Fitting a helical minibinder to Regulator of G-protein signaling 19

The surface this binder covers on Regulator of G-protein signaling 19, from Thoracicalcarea, is a patchwork of loops and short stretches of helix. It offers a few hydrophobic side chains, exposed backbone and charges of both signs. The binder, 71 residues long, lays two helices and their connecting loop across it.

The target sequence, possibly just one domain of the protein: MNCFECLKSRTDSPDHLKAQPAPVSSAPAAGPGQTVVGIERASGGVSQPKRQAKFAYLEEVLKSQKGMVALREYMATVQQEHVLDFLEDVRRYRSESDAAARAKSAQTIFSSYLAVCAERELSLDKPVRDAVVAGLSEAPPHLFDAAERSQLEELRRDVFPRFLKTPLFERLAGLA

The starting binder: MSEIEKAIAEVQEIIEMIIKTIEKIVKAIEEIENSGIYDDKARRIAKRLRFIKRQYYKLLKEAIEVLQELQ

The two are predicted to dock like this:
């Protein structure tokens, strides 16, 4: 039976489909830092916020609580925060040593992010998704590694460069 | 009271329409992915359809909450 039977039965149990808060995509436009011209060798009195150059790298942002808060806030404005949820769930999955708990977690991750009717379905090539399906019953710790690599590469190529240009990143890095 | 029952019936119909729309979006994504074509255009179209699907899931949740409040 297809997954849409599950959706139809959920109309009888509204608490099961709790409304998730919609991300508010009303981030204010960055103020136009119009023209600061003429401060070339005036030297001296203007202090700059301390830069944290490490946050220009996705891996460092993902390791940092402040980094993750800022990145998640940005990704919510473009409705991509579910990608970060997936990465975190895979990390917990991989470190789960109890085989029964890991197998249950694999089913939850699949239904949340890889099933065709999942609200938070990731954009994955079919062969990557099919390999996960083939391994679900065994649930090895590396089950989602290829899917994780795919999502990290997509973040590095698309979302993260745009994040680096936002006021959220400037606050994180101490530039604003 | 009969106005509340009418409102319940209308909201139930809205929910059914949203579910059917999600079904159509999933079918469209499946057709694209079962084609065996994995070029950048196909990936962009599937990604946009998944974004649209997420919006309909949000609408579904709101409609279910409205139905719950009416009951």
């Amino acid at each position: 039976m297809n997954c849409f039977e599950c959706l139809k039965s959920r109309t009888d149990s509204p608490d099961h489909l709790k409304a998730q808060p919609a991300p508010v995509s009303s981030a204010p436009a960055a103020g136009p830092g119009q023209t600061v011209v003429g401060i070339e060798r005036a030297s001296g009195g203007v202090s700059q916020p301390k830069r944290q150059a490490k946050f220009a790298y996705l891996e460092e942002v993902l390791k940092s609580q402040k980094g993750m808060v800022a990145l998640r806030e940005y990704m919510a404005t473009v409705q991509q925060e579910h990608v970060l949820d997936f990465l975190e769930d895979v990390r917990r999955y991989r470190s789960e040593s109890d085989a029964a708990a890991r197998a249950k977690s694999a089913q939850t991750i699949f239904s949340s992010y890889l099933a065709v009717c999942a609200e938070r379905e990731l954009s994955l090539d079919k062969p990557v998704r099919d390999a996960v399906v083939a391994g679900l019953s065994e649930a090895p710790p590396h089950l989602f590694d290829a899917a994780e690599r795919s999502q990290l590469e997509e973040l590095r190529r698309d979302v993260f460069p745009r994040f680096l240009k936002t006021p959220l990143f400037e606050r994180l890095a101490g530039l604003a | 009271m009969s106005e509340i029952e009418k409102a319940i019936a209308e909201v139930q119909e809205i929910i059914e329409m949203i579910i059917k729309t999600i079904e159509k979006i999933v079918k469209a994504i499946e057709e694209i992915e079962n084609s065996g074509i994995y070029d950048d255009k196909a990936r962009r179209i599937a990604k946009r359809l998944r974004f649209i699907k997420r919006q309909y899931y949000k609408l579904l949740k709101e409609a279910i909450e409205v139905l719950q409040e009416l009951q």

Every structure and binding effect here is computed, and none is measured. Each mutant is built on, and compared with, the best design so far, called the baseline. Mutations are always in the binder.

What does E30Q, on the first helix, do? It comes out ahead in the prediction and becomes the baseline. Both side chains rest against the target's V116, where a neutral amide may be easier to accommodate than a charge. Elsewhere, the binder's L60 picks up target L17.

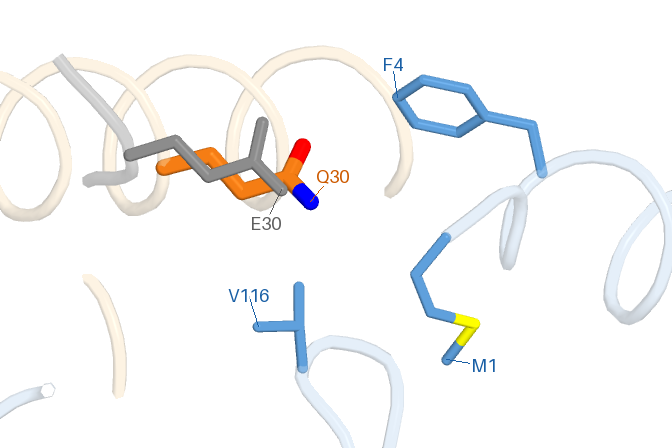
E30Q near target M1, F4 and V116, with the old side chain in gray, the new one in orange and target residues in blue. Dashes in these pictures mark polar contacts in a single prediction; some don't hold up in repeat predictions, and the text doesn't count them.

How does K61L fare on the second helix? It is a large predicted loss, and is dropped. The lysine lies against the target's L17 and forms a salt bridge with its E119. Leucine could offer the hydrophobic contact but not the charge, which may be why the mutant cannot be placed reliably on the target.

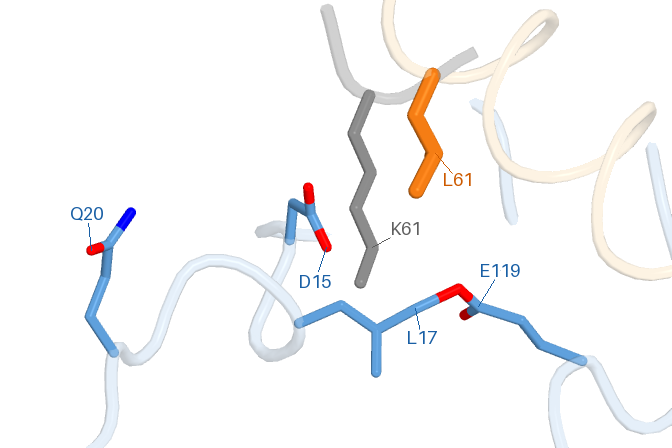
K61L with target D15, L17, Q20 and E119.

What about reversing a charge with K53E? This falls far behind in the prediction, again without a dependable bound structure. The binder's K53 hydrogen bonds to the backbone of target V116 and A118 and pairs with E121. Glutamate cannot donate those bonds and would face a like charge, so the pocket probably needs a positive group. The lysine stays.

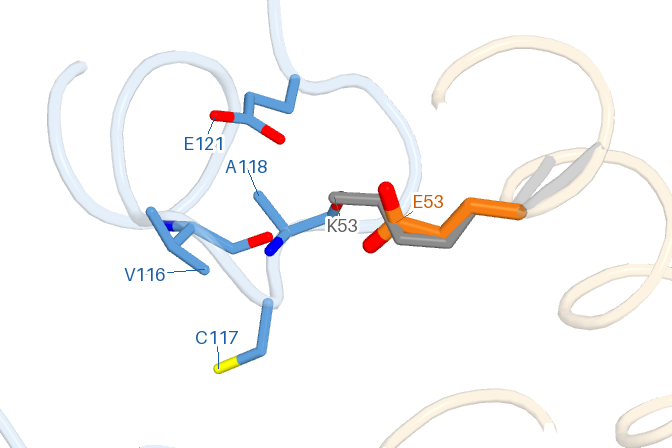
K53E, laid onto the earlier design's pose, with target V116, C117, A118 and E121.

Where does Y38D+Y57F land? Behind the baseline in the prediction, so neither is kept. The binder's loop residue Y38 only grazes target D125, K126 and P127, and aspartate makes no lasting contact. On the second helix, F57 still touches target L7 and E119 and adds A118, but lacks the hydroxyl for tyrosine's hydrogen bond to the C117 backbone. That bond is a plausible cause, though the mutations are not separated.

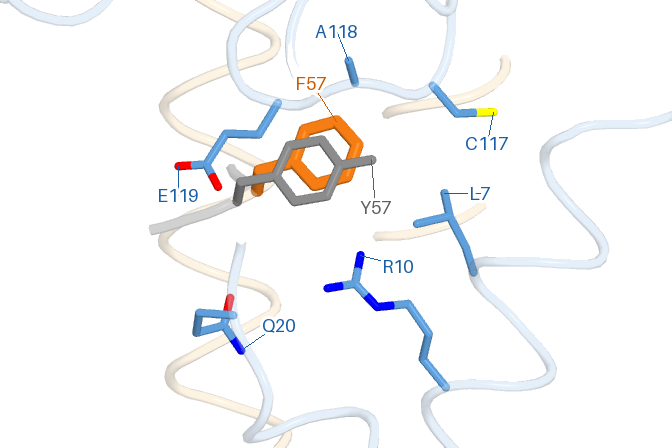
Y57F with target L7, R10, Q20, C117, A118 and E119.

And E33Q, near the end of the first helix? A predicted gain, and the new baseline. The glutamate forms a salt bridge with the target's R129 but also sits near its negative E121. Glutamine merely brushes these and V116, while the binder's I29 gains V116 and its R54 gains E119, and Q68 loses target P14. Relieving the repulsion seems to be worth more than the bridge.

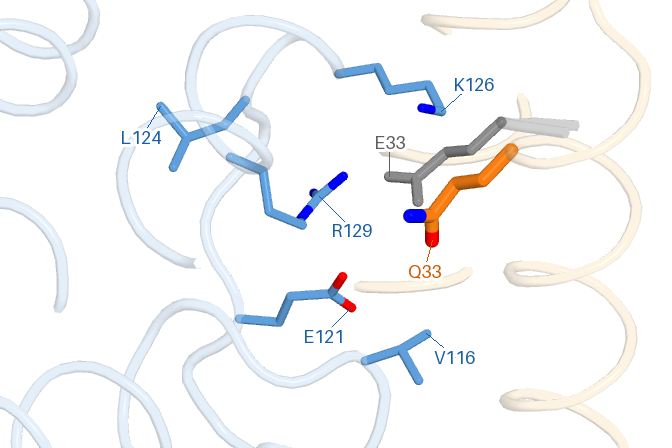
E33Q with target V116, E121, L124, K126 and R129.

What comes of K27L+R50T? The pair is a predicted loss and is set aside. Position 27, on the first helix, goes from skimming target F4 to no steady contact. On the second helix, threonine touches target E121 and S123 but gives up arginine's salt bridge to E121. The binder moves, and its V26, I29 and Q30 lose contacts around target V116 and C117. The missing bridge is the likelier culprit, but is not tested alone.

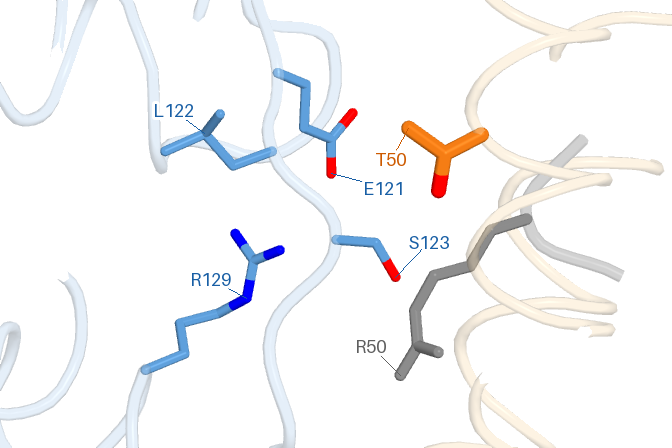
R50T with target E121, L122, S123 and R129.

How do I19M+Q33L do together? They come out ahead in the prediction and both join the baseline. Position 19, on the first helix, trades target T11 for F4, an aromatic ring that suits methionine's flexible, hydrophobic chain. Leucine keeps position 33 uncharged and only lightly meets the target around V116 and R129. The binder settles differently, bringing its I22 and Y57 onto F4 too. That cluster may explain the gain, though neither mutation can claim it alone.

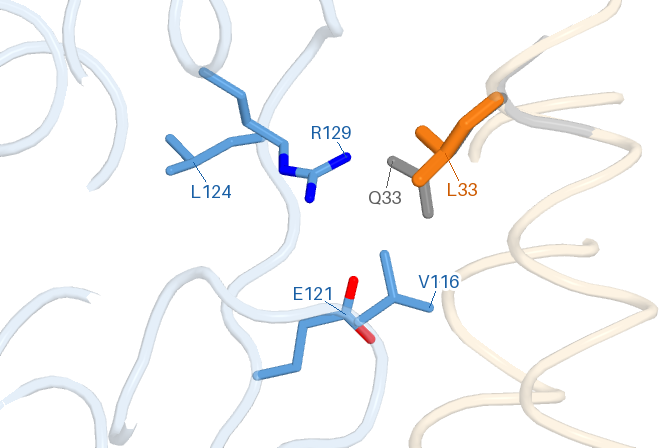
Q33L, with the old binder laid onto the new pose, near target V116, E121, L124 and R129.

What happens with Y38Q? The prediction is essentially level, so the baseline stands. Tyrosine now lies against target D125, K126 and P127, whereas glutamine just grazes D125, and the binder's R50 picks up target S123. The ring's contacts appear to be dispensable.

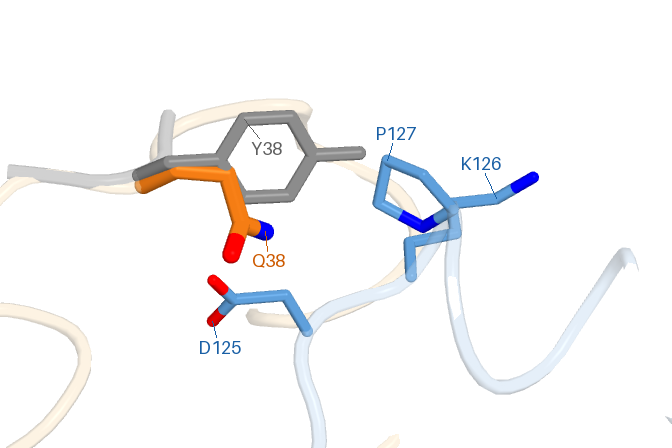
Y38Q with target D125, K126 and P127.

And K20E, on the first helix? It makes no real predicted difference and is not kept. Neither side chain has a lasting contact with the target, which probably explains why the reversed charge is tolerated.

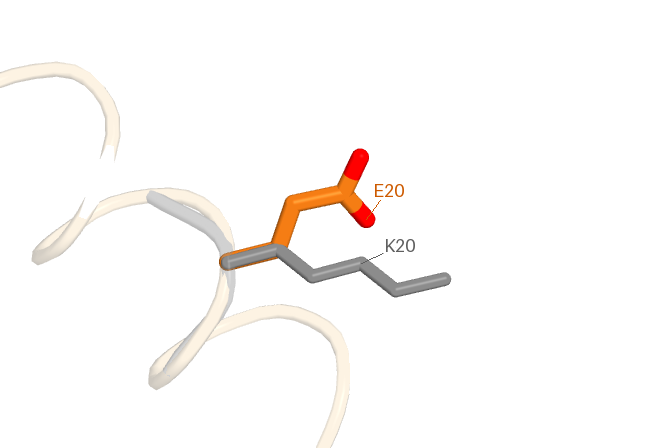
K20E, with the old binder laid onto the new pose and no target residue close enough to draw.

What does E23T+V26K bring? A large predicted loss, with no trustworthy placement of the binder, and it is discarded. In the baseline's first helix, E23 leans on target F4, and V26 fits against V116 and C117. Forcing a long, charged lysine into that hydrophobic spot is a likely problem, although the threonine may contribute.

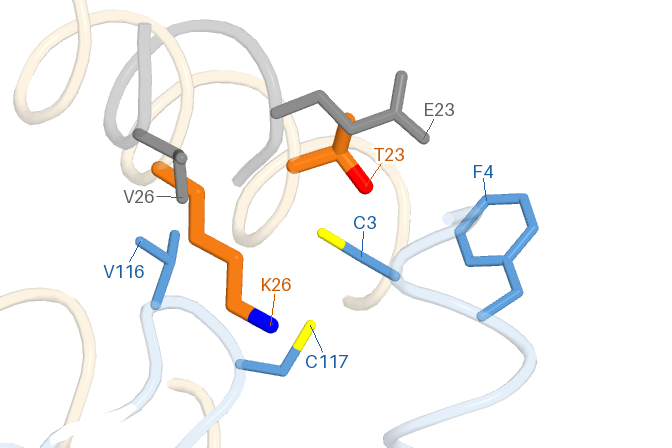
V26K and E23T with target C3, F4, V116 and C117.

How about E23K+Y38Q? The pair roughly ties in the prediction and is not adopted. Lysine touches target F4 just as glutamate does, suggesting that the sign of this charge matters little, and Q38 stays clear of the target. The binder's M19, I22 and Y57 all lose F4 at no evident cost, a reason not to overrate that cluster.

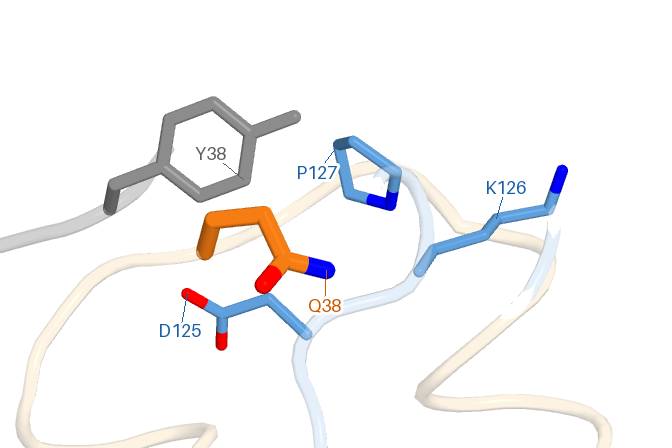
Y38Q with target D125, K126 and P127.

Where does V26G+L60Q end up? Far behind in the prediction, leaving the baseline unchanged. Glycine hardly reaches target V116 and C117, and on the second helix glutamine gives up leucine's contacts with target F4 and L7. The binder shifts, and its M19, I22 and Y57 leave F4. Both mutations remove hydrophobic surface, and glycine also tends to weaken helices, so either could be responsible.

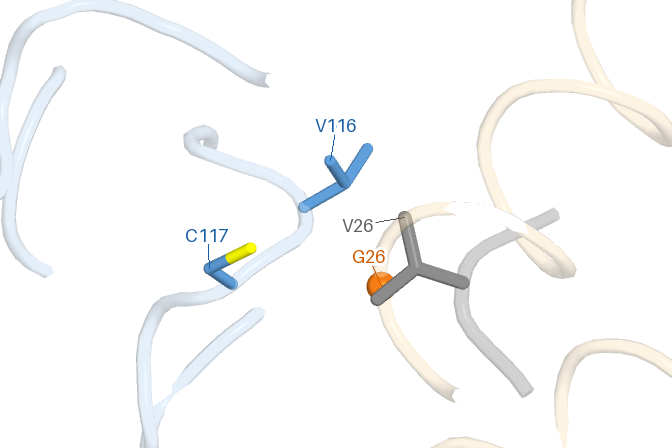
V26G with target V116 and C117.

What is the effect of Q12K+I45R? It gives a predicted gain, and both are carried forward. K12, on the first helix, only skims target T11 and D12, perhaps with some attraction to the aspartate. Position 45, on the second, has no steady contact before or after. The binder's M19, R50 and L67 gain target K8, S123 and T11 respectively, while L60 loses F4. The mutated residues' own contacts do little to explain the result.

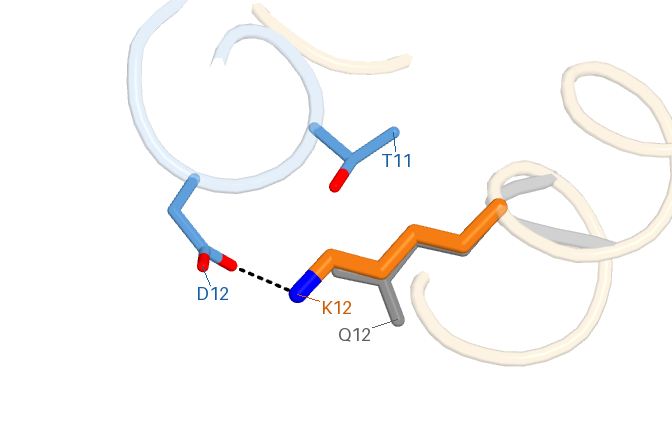
Q12K, with the old binder laid onto the new pose, near target T11 and D12.

How does E23D+N34Y compare? It comes out behind in the prediction and is dropped, despite new contacts from the first helix. D23 gives up target M1 but stays on F4 and hydrogen bonds to its backbone, and Y34 lies against K126, which asparagine only brushes. Meanwhile the binder's Y38, Y57 and L67 lose target P127, F4 and T11 respectively. Those losses may outweigh the local additions.

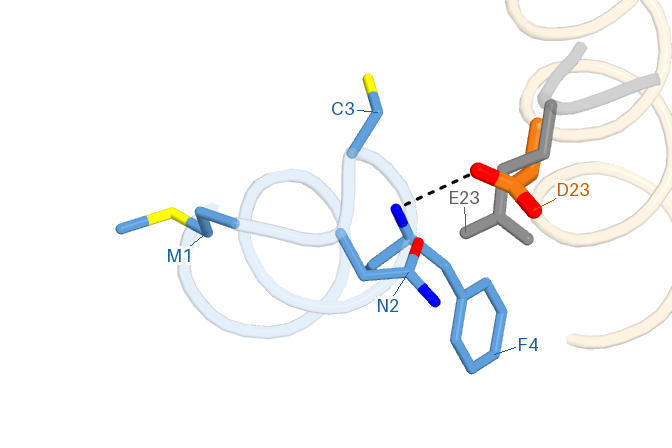
E23D with target M1, N2, C3 and F4.

What does Y38Q do on this baseline? The prediction again barely moves, and tyrosine stays. Glutamine keeps the contact with target P127 and loses K126, consistent with this loop position contributing little.

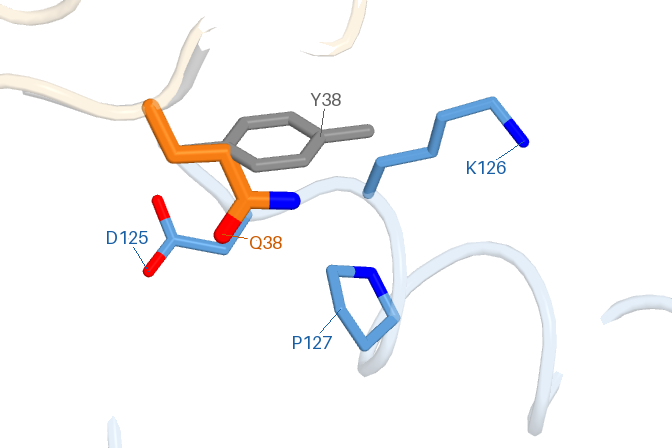
Y38Q with target D125, K126 and P127.

The best design overall carries Q12K+I19M+E30Q+E33L+I45R. It comes out far ahead of the start in the prediction, with a confidently modelled interface.

Its sequence: MSEIEKAIAEVKEIIEMIMKTIEKIVKAIQEILNSGIYDDKARRRAKRLRFIKRQYYKLLKEAIEVLQELQ

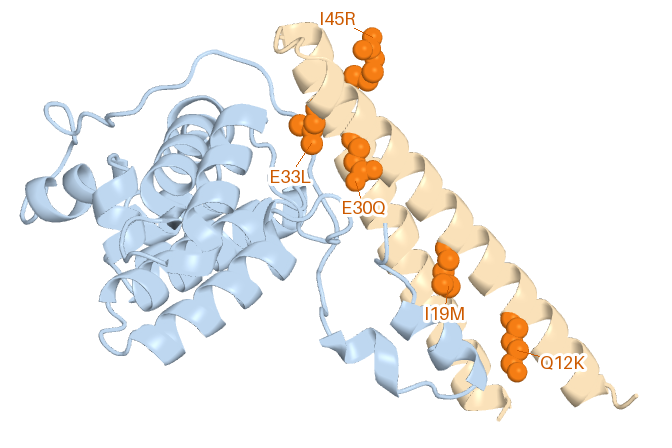
The whole final complex, with the target in pale blue, the binder in pale orange and side chains that differ from the start as orange spheres.

For this target, the predictions favor a positively charged second helix facing the acidic loop. The clearest cases are binder K53, holding target E121 and the nearby backbone, and K61, pairing with E119. Mutants with paired changes also point, less firmly, to arginine at binder position 50 and a hydrogen-bonding tyrosine at 57.

Around target V116 and C117, they favor a compact hydrophobic residue at binder position 26, and uncharged side chains at 30 and 33. Methionine at 19 and leucine at 60 look worth keeping near target F4 and L7, though neither is tested alone. Binder position 20 tolerates either charge, and 38 accepts glutamine. The things to avoid are negative charge near target E121, removing the lysine that meets E119 and, probably, lysine or glycine at binder position 26.